Variants of a minibinder against peptide deformylase

The starting design is an 87-residue helical minibinder that lays its first helix and a later loop against peptide deformylase from the PVC group. All structures and outcomes here are model predictions, not experimental measurements.

Target: MKRAVTTYGDPVLRVKAEPVGAITGEIRGLAAEMLDVLRAANGLGLAAQQVGETCAMCIIEVKPEYDVSTRGGPRENPDVTMPMFMINPSIHEATGSVVREEGCLSFPEIFVPITRAEEITVTYRDLDGSNRNVRARGLLARAIQHEVDHLNGVLLVDRMPVVKRISLAGRLKRLRKETAARAKSG

Starting design: LEGLTPEQKKAYFDEIKDSAVEFMKEALRYLYKHGKITKEQKDKYLSLFDEFAKTNSKKVLKEVGNFVVARGGNENLVQPTLDAMDN

Modelled complex:
Amino acid sequence: MKRAVTTYGDPVLRVKAEPVGAITGEIRGLAAEMLDVLRAANGLGLAAQQVGETCAMCIIEVKPEYDVSTRGGPRENPDVTMPMFMINPSIHEATGSVVREEGCLSFPEIFVPITRAEEITVTYRDLDGSNRNVRARGLLARAIQHEVDHLNGVLLVDRMPVVKRISLAGRLKRLRKETAARAKSG
Amino acid sequence: LEGLTPEQKKAYFDEIKDSAVEFMKEALRYLYKHGKITKEQKDKYLSLFDEFAKTNSKKVLKEVGNFVVARGGNENLVQPTLDAMDN
């Protein structure tokens, strides 16, 4: 049975992830579970906190057809293969500033403008233990920044414009209450 | 928060406060369930959040936040509210 995605109001989403040491069978098993959850939800990325775990691991899957700045244009990140399994990711050399709509599996049906760096360098360990250094831009860079935020306990509500958070306050409160109700009944 | 009216600042702070109270209460219950804090500690800090909700005391919020962070919580539950209160 696939794990449910944790939603806003669940305390695990506010926990800063613990670095992963050895890449054990337990870590590889969790990665496989997370990929299944991500694909079932048709998402672009997923962090361990979104499946109730606090290790520093996230998955990105930005399909090649979405890795474009314009419809029909060339890929922004042609040398990057999907999915990306990112253990202990760290963002460096962030440049540019772009505002685009973002959603999050932990905030169902909420889409808000979020400012992100246009281009970043990310270092991480792959599931095979290899150290990776990737320069990413566009939607991929946005997705990586989103998932790394999760690993730091930083959520969509922390990044959205203040007026937007004010206008959504009632909806956010209902979501927190729904999340709490599910935890009690489970 | 520059450029916001006093009414907008209050609405923002109220939303931050409500979310912080809800998250911290659930975090305390979680820590108790997993043996990280005693029942007495849980009950003490739950009542301090009720006091914060009534009084908006920065001292009370900081005390609870520091305790939760020391036990593996995230400072993001506390710091945005403190920042908003300073503006």

Binder Leu1, Ala11 and Tyr12 cover a hydrophobic patch formed by target Val162 and Ile166. Binder Glu15 forms salt bridges with target Arg165 and Arg176, while binder Phe23, Asn74 and Leu77 gather around target Arg14. Each design is made from, and compared with, the best one so far, called the template.

Design 1. Ile16Thr and Asn74Ser change a first-helix isoleucine that grazes target Arg165 and a loop asparagine that hydrogen-bonds to the backbone of target Arg14. The predicted interaction is greatly strengthened, and both changes enter the template. Thr16 remains peripheral, while Ser74 hydrogen-bonds to the backbones of target Arg14 and Gly153. Binder Ser19 switches its hydrogen bond from target Arg165 to Tyr8, and binder Tyr30 meets target Pro11 and Val12. Better loop anchoring is plausible, although neither change is tested alone.

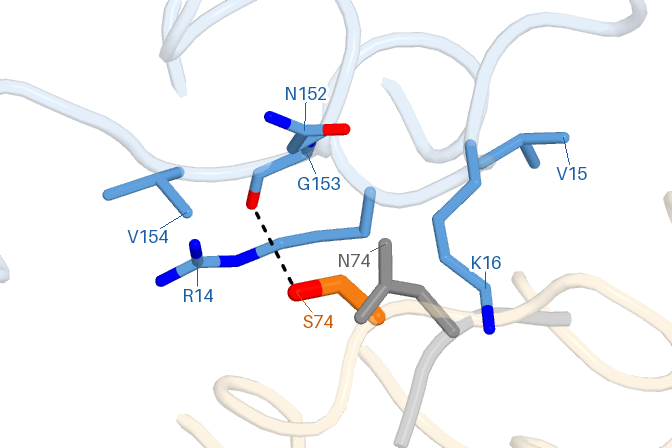
Asn74Ser (old side chain gray, new orange) with target Arg14, Asn152, Gly153 and their neighbors (blue). Each close-up shows one of several predicted models, with close polar atoms joined by dashes; the text follows the consensus of the predictions, so the two can differ.

Design 2. Leu4His replaces a leucine in the N-terminal loop that lightly contacts target Val162 and Val163. Predicted binding worsens sharply, and the template stays. The binder can no longer be placed reliably. A polar ring may suit this hydrophobic patch poorly, though such light contacts hardly explain so large a loss.

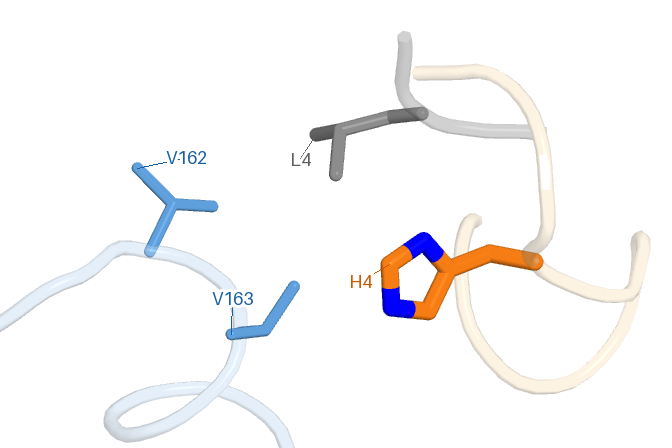
Leu4His, overlaid on the template's pose, with target Val162 and Val163.

Design 3. Ser19Asp puts a charge on the first helix where serine hydrogen-bonds to target Tyr8. The change is predicted to be detrimental and is dropped. Asp19 keeps that bond and adds salt bridges to target Arg14 and Arg165. These may not repay the cost of stripping water from a carboxylate.

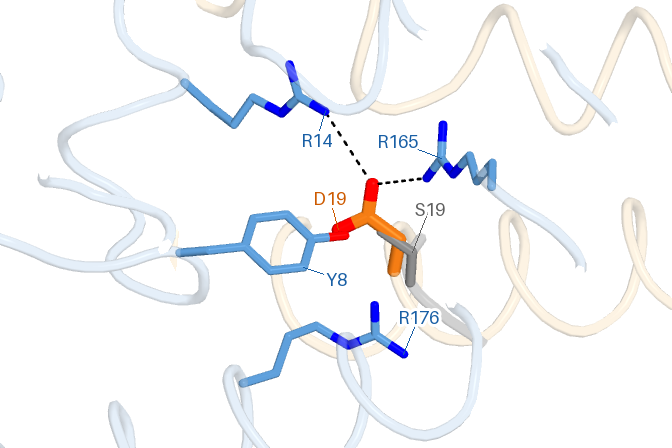
Ser19Asp with target Tyr8, Arg14, Arg165 and Arg176.

Design 4. Glu26Tyr replaces a first-helix glutamate resting on target Pro11. Computed binding drops, so the template is retained. Tyr26 keeps that contact and reaches target Ala180, but its bulk may keep the helix from settling closely.

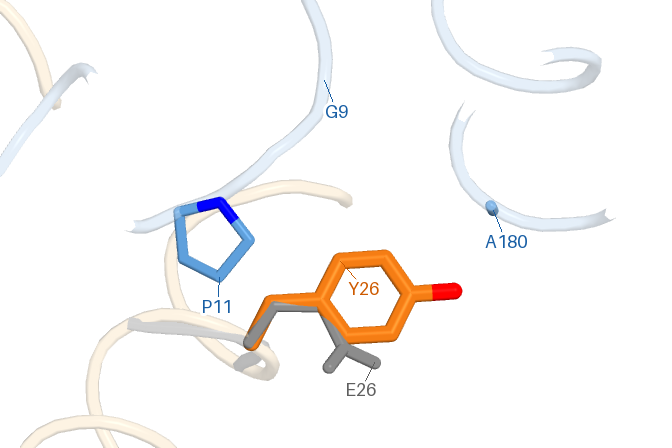
Glu26Tyr with target Gly9, Pro11 and Ala180.

Design 5. Ser19Met and Glu22Met replace the serine bonded to target Tyr8 and a glutamate, one turn along, that pairs with target Arg176 and Lys177. Together they are predicted to make a much looser binder, and neither is kept. No dependable pose emerges. Lost polar contacts or crowding at position 19 could be responsible, but the two changes cannot be separated.

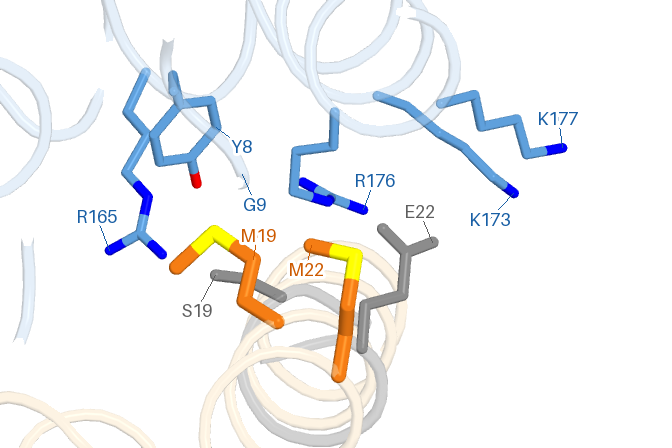
Ser19Met and Glu22Met with target Tyr8, Arg165, Arg176 and Lys177.

Design 6. Leu4Met and Phe23Trp alter the leucine bordering target Val162 and Val163 and a first-helix phenylalanine lying against target Tyr8, Gly9 and Arg176. The prediction is weakened binding, and the template stands. Met4 contacts target Val162, and Trp23 extends to target Asp10, Leu13 and Arg14. A larger ring may fit this charged surface poorly, though the methionine could also contribute.

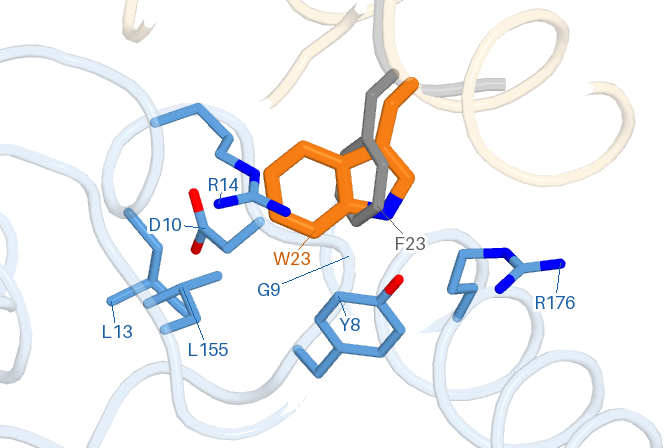
Phe23Trp with target Tyr8, Asp10, Leu13, Arg14 and Arg176.

Design 7. Glu26Gly removes the side chain resting on target Pro11. In this variant the modelled interaction is strengthened, and it becomes the template. Gly26 scarcely reaches the proline, but binder Phe23 now contacts it, and binder Tyr30 trades it for target Thr54. Removing bulk probably lets the neighboring side chains seat better.

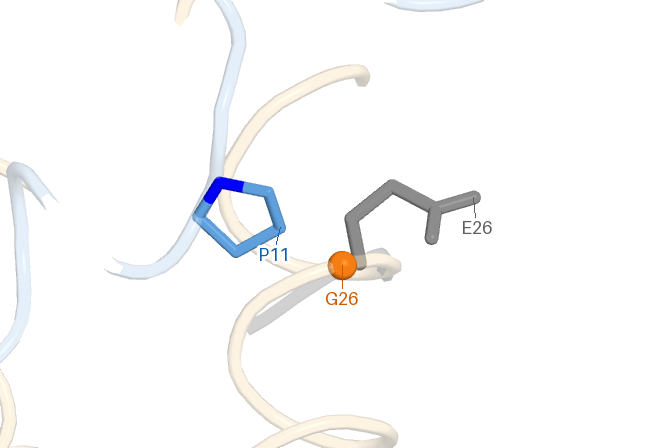
Glu26Gly with target Pro11.

Design 8. Phe23Asp replaces the ring that now spans target Tyr8 through Pro11, Arg14 and Arg176. Predicted binding improves, and the change is carried forward. Asp23 forms salt bridges with both arginines, and binder Asn76 gains a hydrogen bond to target Asp158. Binder Glu15 and Asp18 lose salt bridges to target Arg176 and Lys173, respectively. Complementary charge seems to serve this site better than aromatic coverage.

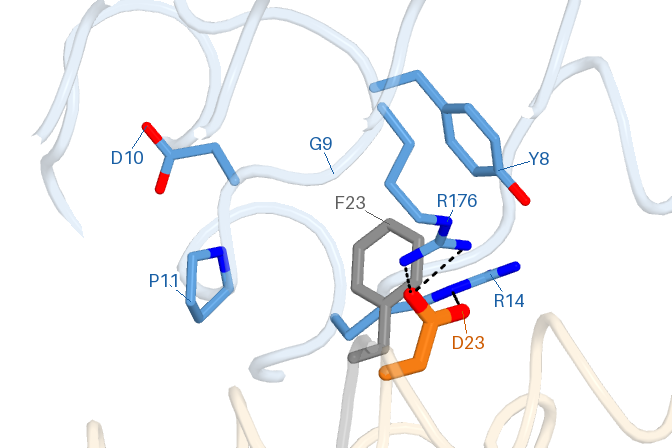
Phe23Asp with target Tyr8, Pro11, Arg14 and Arg176.

Design 9. Gly73Phe adds a ring to a loop position that brushes target Arg14 and Lys16. The change is computed to be neutral, leaving the template as it is. Phe73 lies against target Pro11, Arg14 and Val15. Losses elsewhere, including a salt bridge from binder Lys36 to target Glu18, may offset this packing.

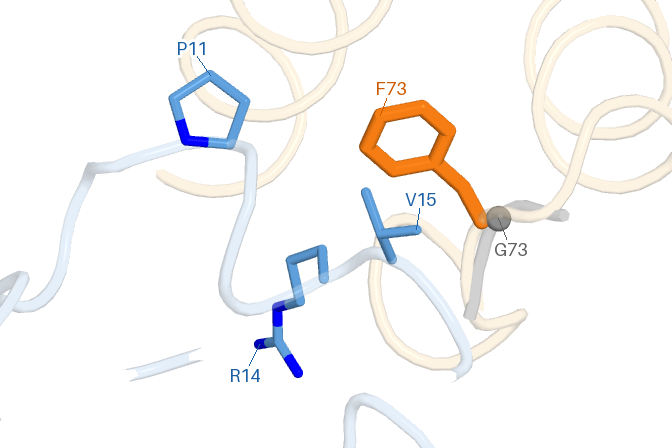
Gly73Phe with target Pro11, Arg14 and Val15.

Design 10. Phe49Ala trims a second-helix residue with no lasting target contact, while Gly73Phe again replaces the glycine near target Arg14 and Lys16. Expected binding rises, and both changes join the template. Phe73 packs as in design 9 and Ala49 stays off the interface, while target Arg176 loses its salt bridge with binder Asp23 and hydrogen-bonds to binder Ser19. Since Gly73Phe alone is neutral, the gain appears to need Phe49Ala, by itself or in combination, perhaps through repacking within the binder.

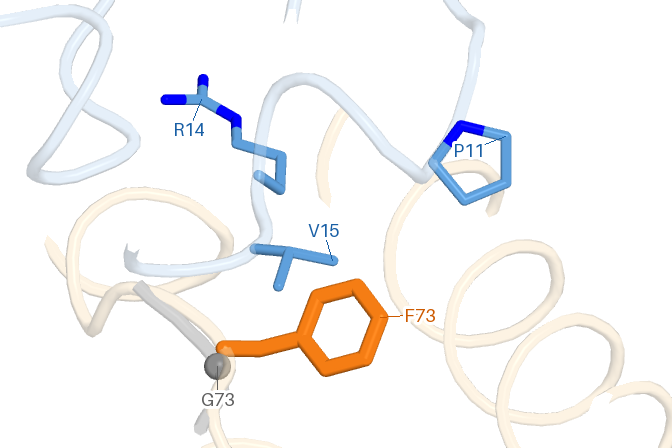
Gly73Phe in design 10, with target Pro11, Arg14 and Val15.

Design 11. Asp18Glu lengthens a first-helix acid at the edge of target Lys173 and Arg176, and Glu22Asp shortens another near that arginine. The binder is predicted to be neither tighter nor looser, and the template stays. Glu18 pairs with target Lys173 and Asp22 with target Arg176, but binder Ser19 loses both its hydrogen bonds to the target, possibly cancelling the benefit.

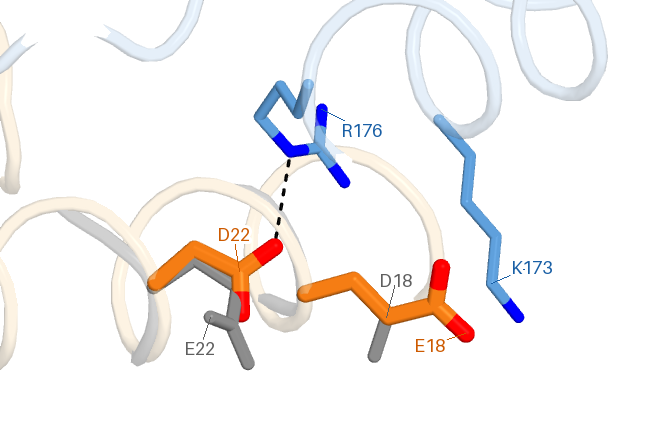
Asp18Glu and Glu22Asp with target Lys173 and Arg176.

Design 12. Phe73Leu replaces the loop ring lying on target Pro11, Arg14 and Val15. The prediction is essentially unchanged binding, and Phe73 remains. Leucine keeps the latter two contacts, suggesting that the ring's reach to the proline adds little.

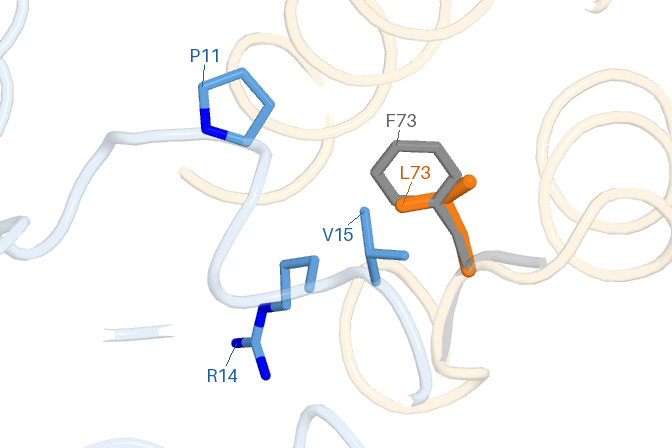
Phe73Leu with target Pro11, Arg14 and Val15.

Design 13. Glu22Trp replaces a glutamate that now only skims target Arg176. The modelled interaction is preserved, and the change is not adopted. Trp22 hydrogen-bonds to the backbone of target Gly9 and contacts target Arg176, Lys177 and Ala180. The contacts do not explain why this brings no gain.

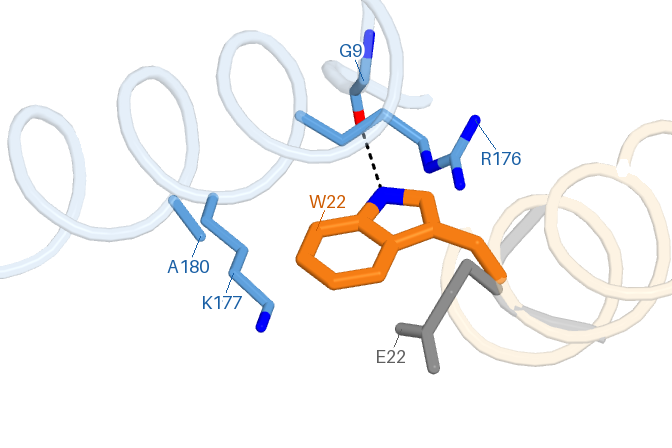
Glu22Trp with target Gly9, Arg176, Lys177 and Ala180.

Design 14. Val60Ile and Val68Ile enlarge two third-helix residues that make no persistent target contact. Predicted binding holds, and the template keeps its valines. Neither isoleucine engages the target, and the fold presumably absorbs the extra methyl groups.

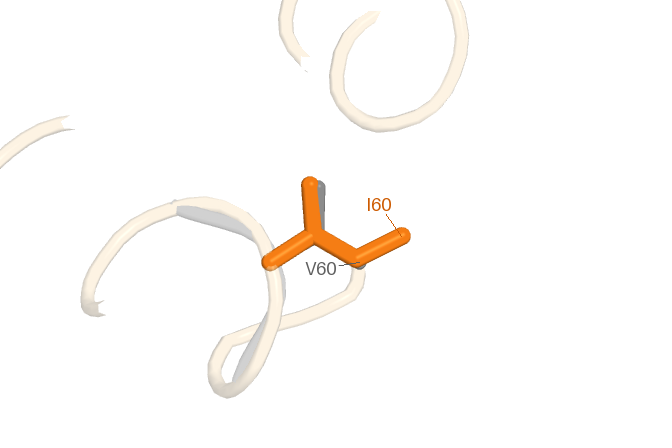
Val60Ile, with no target residue close enough to show.

Design 15. Tyr12Phe removes the hydroxyl from a first-helix ring covering target Val162 and Ile166. The change is predicted to be neutral and is left out. Phe12 covers the same pair, so the ring probably supplies the useful contact.

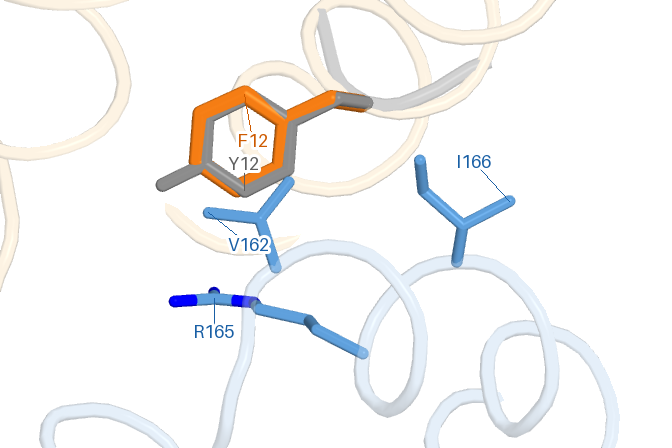
Tyr12Phe with target Val162, Arg165 and Ile166.

Design 16. Ala11Leu enlarges a first-helix contact with target Ile166, and Asn76Val replaces a fourth-helix asparagine hydrogen-bonded to target Asp158. Computed binding stays level, and neither change is kept. Leu11 still meets target Ile166, and Val76 touches target Val154 and Asp158. Added nonpolar contact may balance the loss of the asparagine's bond and of another between binder Ser74 and target Gly153.

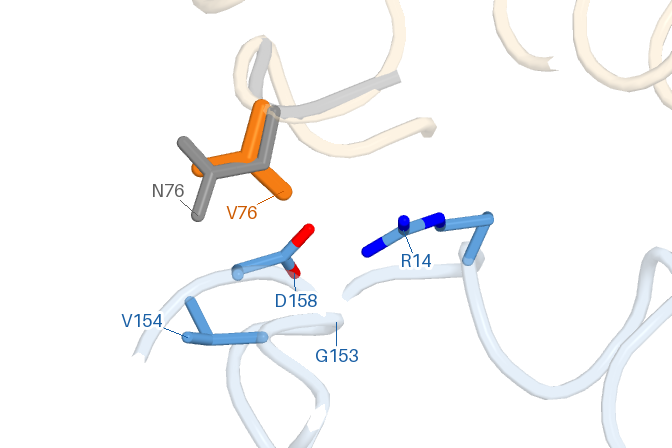
Asn76Val with target Arg14, Gly153, Val154 and Asp158.

Design 17. Pro6Asp and Ser47Lys put charges in the first and second helices, at positions without stable target contacts. They are expected to leave binding neither tighter nor looser, so the template stands. Neither new side chain finds a target partner, which likely explains the result.

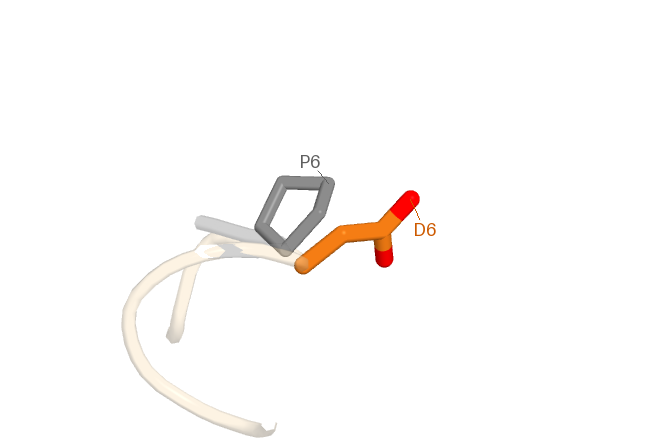
Pro6Asp, with no target residue close enough to show.

Design 18. Gln8Glu changes a first-helix glutamine bordering target Val163 and Ile166, and Gly26Ser changes the glycine beside target Pro11. Predicted binding is about the same, and the template is retained. Glu8 only grazes target Ile166, while Ser26 rests on the proline, consistent with room for a small side chain there.

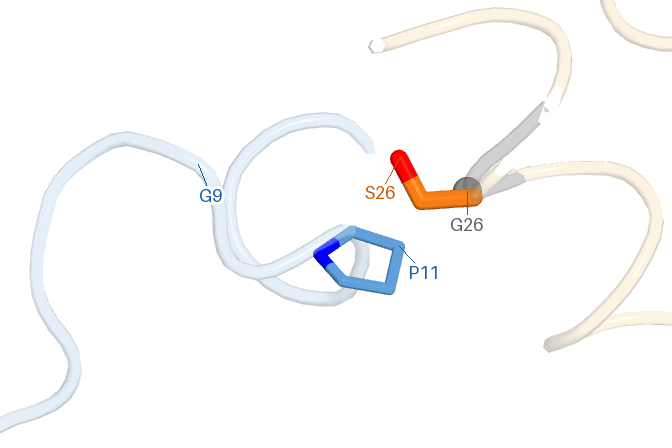
Gly26Ser with target Gly9 and Pro11.

The best overall is design 10, which carries Ile16Thr, Phe23Asp, Glu26Gly, Phe49Ala, Gly73Phe and Asn74Ser. Its interface is modelled with confidence, and its predicted binding is far better than that of the starting design.

Final design: LEGLTPEQKKAYFDETKDSAVEDMKGALRYLYKHGKITKEQKDKYLSLADEFAKTNSKKVLKEVGNFVVARGFSENLVQPTLDAMDN

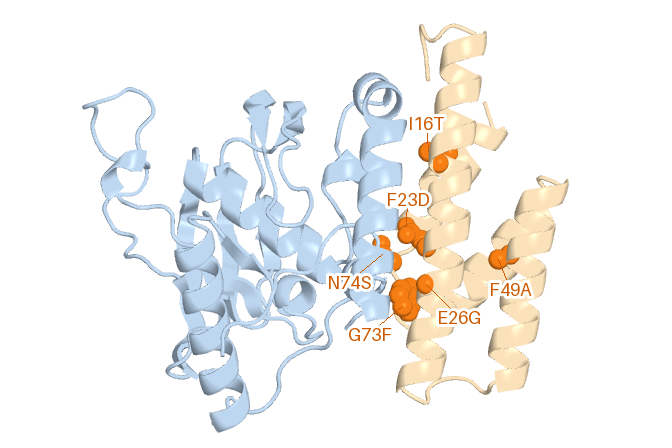
The final complex, with the target pale blue, the binder pale orange and side chains that differ from the start as orange spheres.

Against this target, the predictions favor a first helix that matches the changing chemistry beneath it. Binder Leu1, Ala11 and an aromatic ring at position 12 cover target Val162 and Ile166. Acids at binder positions 15 and 23 pair with target Arg165, Arg176 and Arg14, and between them the small, neutral Ser19 hydrogen-bonds to target Tyr8 and Arg176. Binder position 26 is best kept small beside target Pro11, on which binder Tyr30 rests.

In the second contact region, binder Gly72 and Ser74 hydrogen-bond to the target backbone, and binder Asn76 to target Asp158. Phenylalanine or leucine suits binder position 73, although the phenylalanine accompanies a gain only alongside Ala49. The predictions disfavor histidine at binder position 4, aspartate at 19 and tyrosine at 26, as well as the pairs Met19 with Met22 and Met4 with Trp23. Extra contacts alone do not reliably improve predicted binding; the size and charge of each side chain appear to matter more.